# A minibinder against a bacterial glycosyl transferase family 1 protein

The binder covers a surface of helices and loops on a bacterial glycosyl transferase family 1 domain-containing protein. Aromatic and aliphatic side chains make hydrophobic patches here, with acidic residues and accessible backbone groups alongside them.

Target sequence: MRVALVHDDLIQFGGAENLLLALHEIWPEAPIYTAVASRKWKKICKDKKIDLRTSFMQNLPFSVQLNRYYAPFLIHPLAFESFDFSGFDLVISSSARYAHGIITKPETLHICYMNSPGRMFWEPSRYFEDETYGLLKPFKFLARPFLSLPLSYLREWDYIAAQRPDYFIANSTSARERIKKYYGREAEVIYPFVDYEKFSRHEFVLGDYYIVLTRLAYWKKVDLAIEACNKLKLNLKIISEGPALAYLKKIAGPTIEFLGYVDDEKRNIILSGVRALINTQEEDFGIVPLEAMASGKPVIAFGKGGAVETVIPGKTGEFFYEQSSDALISLLTAFHPEKYDPEMCREQAKRFEKSVFTAKIKETVSELWLQRKQKLQSA

Starting binder, 65 residues: SRKFLIKILKKLLKKKGKKSEKKFAFLFPIFLRKKRFNEEEYEFRNKVRKKFGKKNYFFFFFSLF

Here is the predicted structure of the unmutated complex.
């Protein structure tokens, strides 16, 4: 069976790219197709002996640095439609924006794993618009009409492209619902994974601090955690950076510590000593809550989206149900981290370990492959 | 905007008429609102795509400016 893998771009290294590498471990001879790849990613692929194939976009000026700014010019759809998959029996696309739009011949099985269906094109929230404009935020009225035509075209393309995969796999029940809503397609849910062994190796230490571990985007609502910890005089450590950093520092009281970017080893040590992770955002599937639980630590989360599928209230964490500092303050006032069994947290996280993901992917692909072969033979 | 894109493609491929427009539509399925391809359509598209080449995808994008 000749297999190819497809991914939107290889510029950053996040959960979606880690998942892509897990797929490549299942099919180590599979080439990886992507629109553009960074120099760092070219080195990663060379070191892992991965056959990396990029589109014509690789030759665009500053193709890596300006990749997202090429989106209004409608070039990413063209890049993915330009690939030739005629030599493959199975193609697996890992898509958040574009990779599901590849074209395959009828006997080639195309399975699409959706990481973030419909978010960019169909749900341009106020947060995403603010993120896009950045320092140009005061001028957003002038820029918005210019961007509406490309967005309308991309929605049309996205719907058409979403009819091309033979099967969808969603990364969460929230993602499955959006695949149904925007594309009218059904999907099986196969959750992403946590690197369980990486986080479960540390000894439990109950420190005197809470943690927020996320990119500091405005839609993450990290300000709610800061406001609550200011009010309650709780120590809060904040890892990573982002466009909201200056604002968050402005509202931070004396118990709030910004650590910036930290390497994985230091990050895992800091996680192993928390009272709890505070997760203020709504997202499709959150890997960081699983990382905290793999470290034996409870999670305080907004009770909507991905956290609802991983955190067990009363056992591995607690939920607040309004994205407000008052709701978080009420929860934290009654919160006693010593009441949460570290082994219960770890057991829950272990249900999402890499081997579970790999086994489910193999089983699903094998079933779909057999069904596809039977249909082709009887037609 | 589809007419504009087709005009650029005809110039790049140095071809005219509805026959060329059909070839462009197979090259860029969004022009046909094309969801899926049967085997014959896919093979035809692949033939056109191979002749079009990577350089012409780049020059097509550049021509949008």
């Amino acid at each position: 069976m000749r297999v190819a893998l497809v991914h939107d771009d290889l510029i950053q290294f996040g959960g979606a790219e880690n998942l892509l590498l897990a797929l490549h471990e299942i099919w180590p001879e599979a080439p990886i197709y992507t629109a553009v790849a960074s120099r760092k990613w070219k080195k990663i692929c060379k070191d892992k002996k991965i056959d990396l194939r990029t589109s014509f976009m690789q030759n665009l000026p500053f193709s890596v640095q300006l990749n997202r700014y090429y989106a209004p010019f409608l070039i990413h759809p063209l890049a993915f439609e330009s690939f030739d998959f005629s030599g493959f029996d199975l193609v697996i696309s890992s898509s958040a924006r574009y990779a599901h739009g590849i074209i395959t011949k009828p006997e080639t099985l195309h399975i699409c794993y959706m990481n973030s269906p419909g978010r960019m094109f169909w749900e341009p929230s106020r947060y995403f618009e603010d993120e896009t404009y950045g320092l140009l935020k005061p001028f957003k009225f002038l820029a918005r009409p210019f961007l509406s035509l490309p967005l309308s075209y991309l929605r049309e393309w996205d719907y058409i492209a979403a009819q091309r995969p033979d099967y969808f796999i969603a990364n969460s029940t929230s993602a499955r619902e959006r695949i149904k809503k925007y594309y009218g397609r059904e999907a099986e849910v196969i959750y992403p994974f946590v690197d369980y062994e990486k986080f479960s190796r540390h000894e439990f230490v109950l420190g005197d601090y809470y943690i927020v571990l996320t990119r500091l985007a405005y839609w993450k609502k990290v300000d709610l955690a800061i406001e609550a910890c200011n009010k309650l005089k709780l120590n809060l450590k904040i890892i990573s950076e982002g466009p909201a950093l200056a604002y968050l520092k402005k509202i931070a009281g004396p118990t709030i510590e910004f650590l910036g970017y930290v390497d994985d080893e230091k990050r895992n040590i800091i996680l192993s000593g928390v009272r709890a992770l505070i997760n203020t955002q709504e997202e499709d599937f959150g890997i960081v809550p699983l990382e905290a639980m793999a470290s034996g630590k409870p999670v305080i989360a907004f009770g909507k989206g991905g956290a609802v599928e991983t955190v067990i209230p009363g056992k591995t964490g607690e939920f607040f149900y309004e994205q407000s500092s008052d709701a978080l303050i009420s929860l934290l006032t009654a919160f006693h981290p010593e009441k949460y069994d570290p082994e219960m947290c770890r057991e829950q996280a272990k249900r999402f370990e890499k081997s579970v993901f790999t086994a489910k992917i193999k089983e699903t692909v094998s079933e779909l492959w057999l069904q596809r072969k039977q249909k082709l033979q009887s037609a | 905007s589809r007419k504009f894109l087709i005009k650029i493609l005809k110039k790049l491929l140095k071809k005219k008429g509805k026959k060329s427009e059909k070839k462009f539509a197979f090259l860029f399925p969004i022009f046909l609102r094309k969801k899926r391809f049967n085997e014959e359509e896919y093979e035809f598209r692949n033939k056109v795509r191979k002749k079009f080449g990577k350089k012409n995808y780049f020059f097509f994008f550049f021509s949008l400016f």

At the start, the binder's second helix and the following loop meet the target around Tyr153, Glu156 and Gln163 to Asp166. Its third helix lies across the target's Asp84 and Ile103, and its fourth covers a hydrophobic patch that includes the target's Phe56, Leu60 and Leu78.

All structures and binding effects described here are computed, and would need experiments to confirm them. Each design is compared with the baseline, the best design up to that point.

## The third helix and the loop before it

The first design carries N46K, and predicted affinity falls. Asn46, in the binder's third helix, only grazes the target's Asp84 and Ser86. A lysine near an aspartate looks reasonable, but the mutant cannot be placed reliably on the target, and such light contacts do not explain the loss.

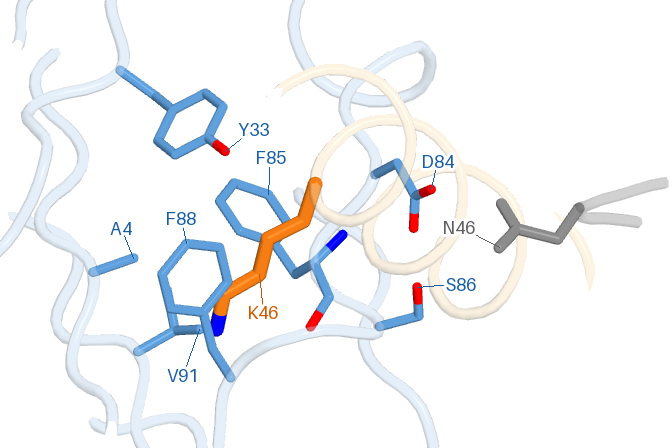
N46K, laid onto the earlier pose near the target's Asp84 and Ser86, with the old side chain gray, the new one orange and target residues blue. Here and below, any dashes link polar atoms that lie close in one sampled model; the text follows the consensus of the predictions, so the two can differ.

With R2K and E39Y together, predicted binding is weaker. The binder's Arg2, in the first helix, forms a salt bridge with the target's Glu156, while Glu39, in the third, sits near the like charge of the target's Glu107. The mutant's pose is uncertain. Lysine may make a poorer bridge, or tyrosine may fit badly enough to outweigh any relief from repulsion.

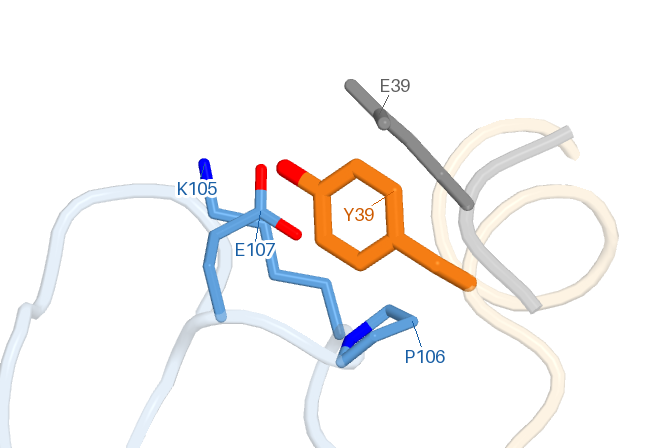
E39Y, overlaid on the earlier pose beside the target's Lys105, Pro106 and Glu107.

The loop mutations K35A and R36F are expected to reduce affinity. The binder's Lys35 rests against the target's Ile160 and Gln163. Its neighbour Arg36 hydrogen-bonds to the target's backbone at Gln163 and Pro165 and forms a salt bridge with Asp166. No dependable pose emerges, but alanine would give up packing and phenylalanine cannot make those polar contacts, so either could be responsible.

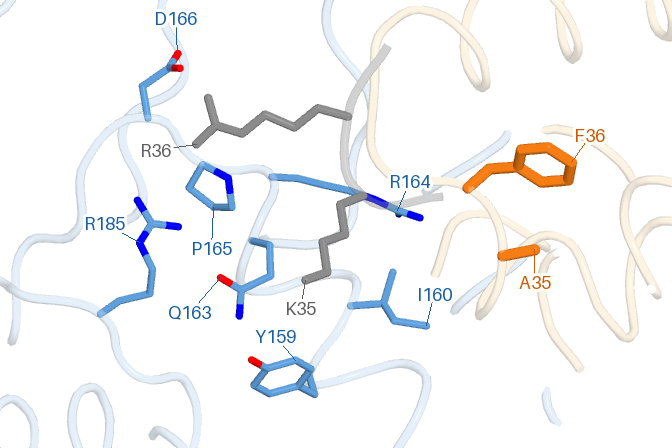
K35A and R36F, superimposed on the earlier pose by the target's Ile160, Gln163, Pro165 and Asp166.

Combining K34E with F37V makes predicted affinity fall. In this same binder loop, Lys34 hydrogen-bonds through its backbone to the target's Arg164, and Phe37 lies against the target's Ile103. The new contacts are uncertain. Glutamate could keep a backbone bond, so the reversed charge or valine's shorter reach seems a likelier cause.

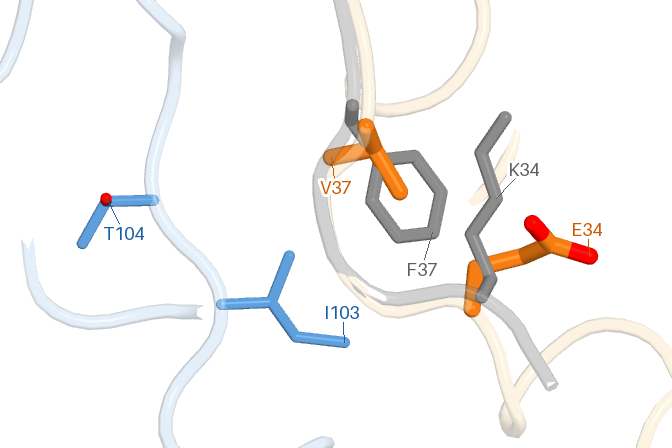
K34E and F37V, with the target's Ile103 and Thr104.

The design with R36K and K51H has weaker predicted binding, so the starting sequence remains the baseline. Lys51, in the binder's third helix, makes no lasting target contact, which points tentatively to position 36. Lysine keeps the charge there but lacks the branched guanidinium group that lets arginine engage backbone and carboxylate at once. Without a reliable pose or a single mutant, this remains an inference.

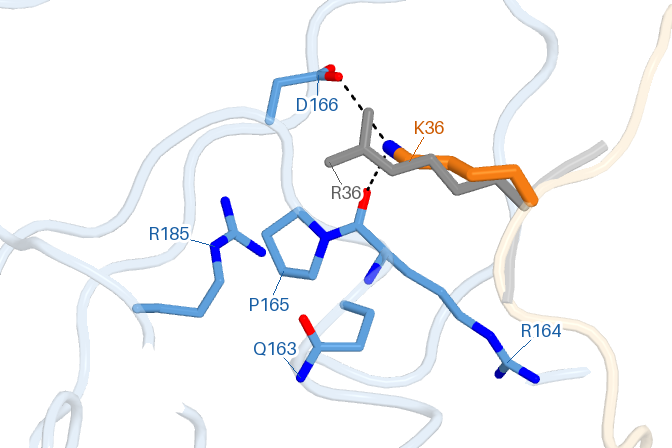
R36K beside the target's Gln163, Pro165, Asp166 and Arg185.

## The fourth helix and the hydrophobic patch

Next come E39S and Y57W, and predicted affinity rises. The binder's Ser39 just brushes the target's Pro106 and Glu107, and the charge repulsion is gone. In the fourth helix, Tyr57 contacts the target's Phe56 and Ser82, whereas tryptophan keeps only Ser82 in this model. The binder's Phe28, Arg36 and Arg45 also lose some packing. Relief of repulsion by a small side chain is a plausible explanation, though the larger ring may contribute. Both mutations enter the baseline.

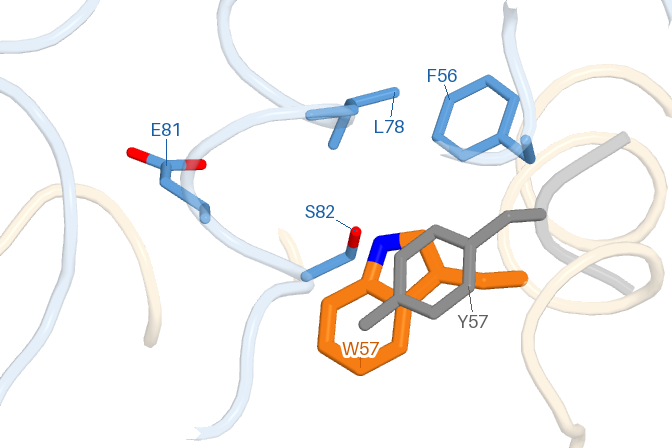
Y57W among the target's Phe56, Leu78, Glu81 and Ser82.

F58I on its own is expected to enhance affinity. The binder's Phe58 sits against the target's Phe56 and Leu60, which isoleucine touches only lightly, while the binder's Leu32 gains contact with the target's Glu81. The local contacts do not explain the gain, although a smaller hydrophobic residue may let the binder settle differently. Ile58 is carried forward.

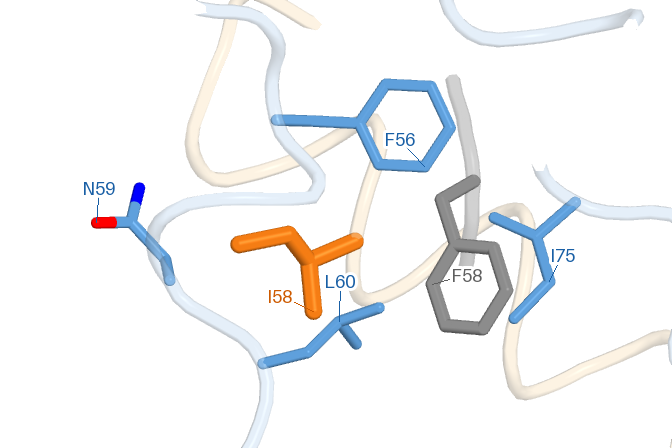
F58I beside the target's Phe56, Asn59, Leu60 and Ile75.

## Polar contacts across the interface

When R36D and K54N are introduced, predicted affinity falls sharply. Aspartate at binder position 36 would face the target's Asp166 with a like charge, in place of arginine's salt bridge and hydrogen bonds. Lys54, in the binder's fourth helix, hydrogen-bonds to the backbone and side chain of the target's Thr54 and lies along its Ser55 and Phe56. Asparagine may be too short for this. The mutant has no convincing pose, and the two effects cannot be separated.

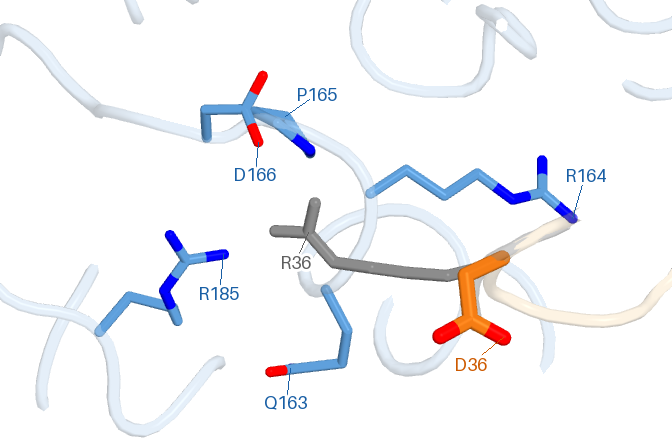
R36D near the target's Gln163, Pro165, Asp166 and Arg185.

N46K is now made on the current baseline, and predicted binding is weaker. Here the binder's Asn46 hydrogen-bonds to the target's Asp84 and Ser86. Lysine keeps the bond to Ser86 but merely leans on Asp84, without a salt bridge. The binder's Arg45 gains packing against the target's Ile103, yet its Arg36 loses its hydrogen bonds and salt bridge. The longer side chain may shift the binder enough to disturb that loop.

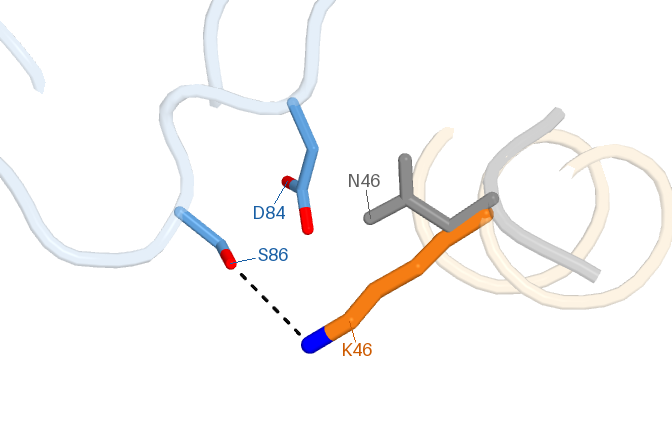
N46K with the target's Asp84 and Ser86.

The single mutation K54M is expected to reduce affinity greatly. Methionine roughly matches lysine's hydrocarbon stem but lacks the charged amino group suited to bonding with the target's Thr54. The complex cannot be modelled with confidence, but the result suggests that packing alone is not enough at binder position 54. The baseline keeps its lysine.

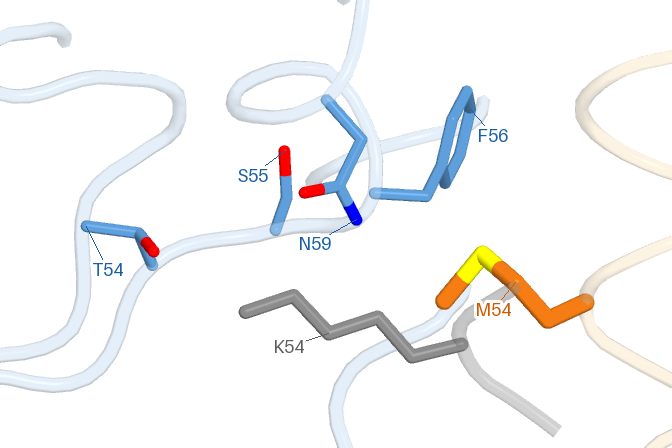
K54M next to the target's Thr54, Ser55, Phe56 and Asn59.

## The loop and its flanking helices

With K35R and F37L, predicted binding is much weaker. In the baseline, the binder's Lys35 contacts the target's Gln163, and its Phe37 covers the target's Ile103. Both substitutions are conservative, yet they leave no trustworthy pose. Both designs that replace Phe37 fare worse, which hints that the ring matters, but each also carries another mutation.

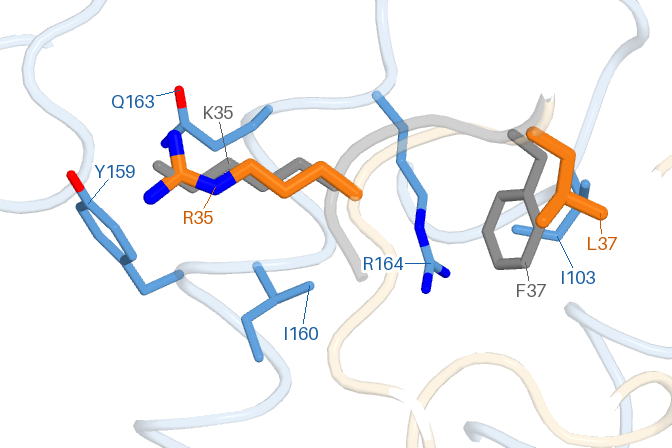
K35R and F37L, with the target's Ile103, Ile160, Gln163 and Arg164.

Pairing L32Y with R33K makes predicted affinity fall steeply, and neither is kept. Leu32, in the binder's second helix, touches the target's Glu81 and makes a backbone hydrogen bond to the target's Arg164, whereas tyrosine holds no stable contact. In the binder's loop, Lys33 preserves arginine's salt bridge to the target's Glu156 and its packing against Ile160, but loses Tyr153. The binder's Arg45 also loses a bond to the target's Phe83 backbone. New packing by binder residues 28 to 30 apparently does not compensate.

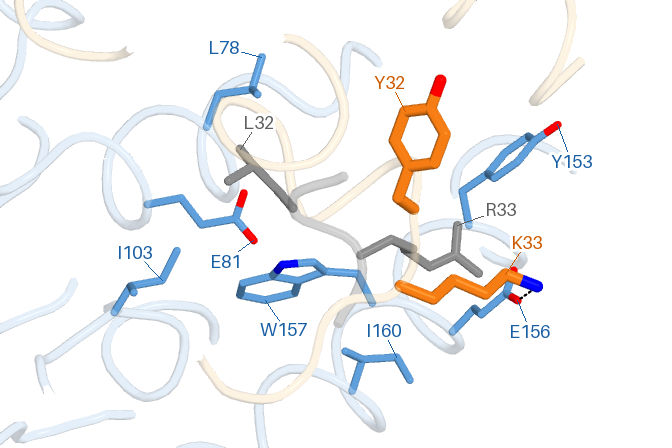
L32Y and R33K near the target's Glu81, Tyr153, Glu156 and Ile160.

With P29F and R45L, predicted binding is much stronger. Pro29, in the binder's second helix, has no consistent contact in the baseline, whereas phenylalanine reaches the target's Tyr153. In the third helix, Leu45 trades arginine's hydrogen bonds to the target's Glu81 and Phe83 backbone for packing against its Ile103.

Elsewhere, the binder's Arg49 picks up a bond to that Glu81 backbone, and its Lys35 regains contact with the target's Ile160 and Arg164. The binder's Tyr42 loses a hydrogen bond and its Phe65 loses packing. Added hydrophobic contact probably helps, though neither mutation can take the credit alone. Both are kept.

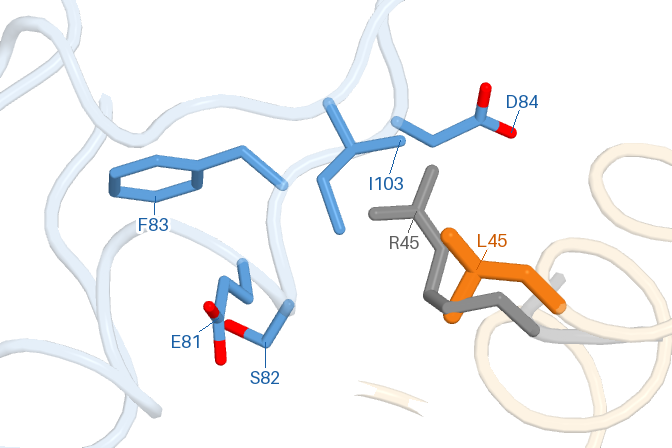
R45L among the target's Glu81, Phe83, Asp84 and Ile103.

## The whole interface

The best design combines P29F, E39S, R45L, Y57W and F58I. Its predicted binding is much stronger than that of the starting binder, and its interface is modelled with confidence.

Final sequence: SRKFLIKILKKLLKKKGKKSEKKFAFLFFIFLRKKRFNSEEYEFLNKVRKKFGKKNWIFFFFSLF

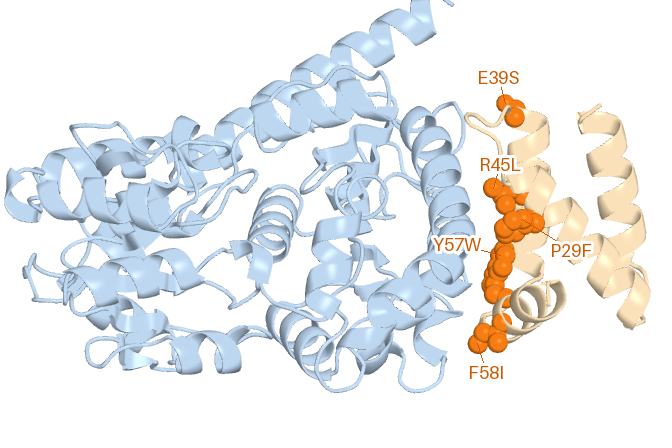
The final complex, with the target pale blue, the binder pale orange and the side chains that differ from the start as orange spheres.

The predictions favor hydrophobic packing framed by specific polar contacts. The binder's Phe29 meets the target's Tyr153, while its Phe37, Tyr42 and Leu45 gather around the target's Ile103. Its Trp57, Ile58, Phe60 and Phe61 cover the patch around the target's Phe56, Leu60 and Leu78, with isoleucine preferred to phenylalanine at position 58.

Among the binder's polar residues, single mutations support lysine at 54, bonding to the target's Thr54, and asparagine at 46, bonding to the target's Asp84 and Ser86. Paired mutations suggest keeping the binder's Leu32, its Arg33 opposite the target's Glu156, and its Arg36 opposite the target's Asp166, with a small neutral residue at binder position 39. The binder's Arg49 bonds extensively to the target's backbone, though it is never varied.

On the binder, the predictions argue against removing the charged tip at 54 or putting lysine at 46. Less directly, they disfavor replacing Arg36 or Phe37, even with a side chain of similar charge or hydrophobicity.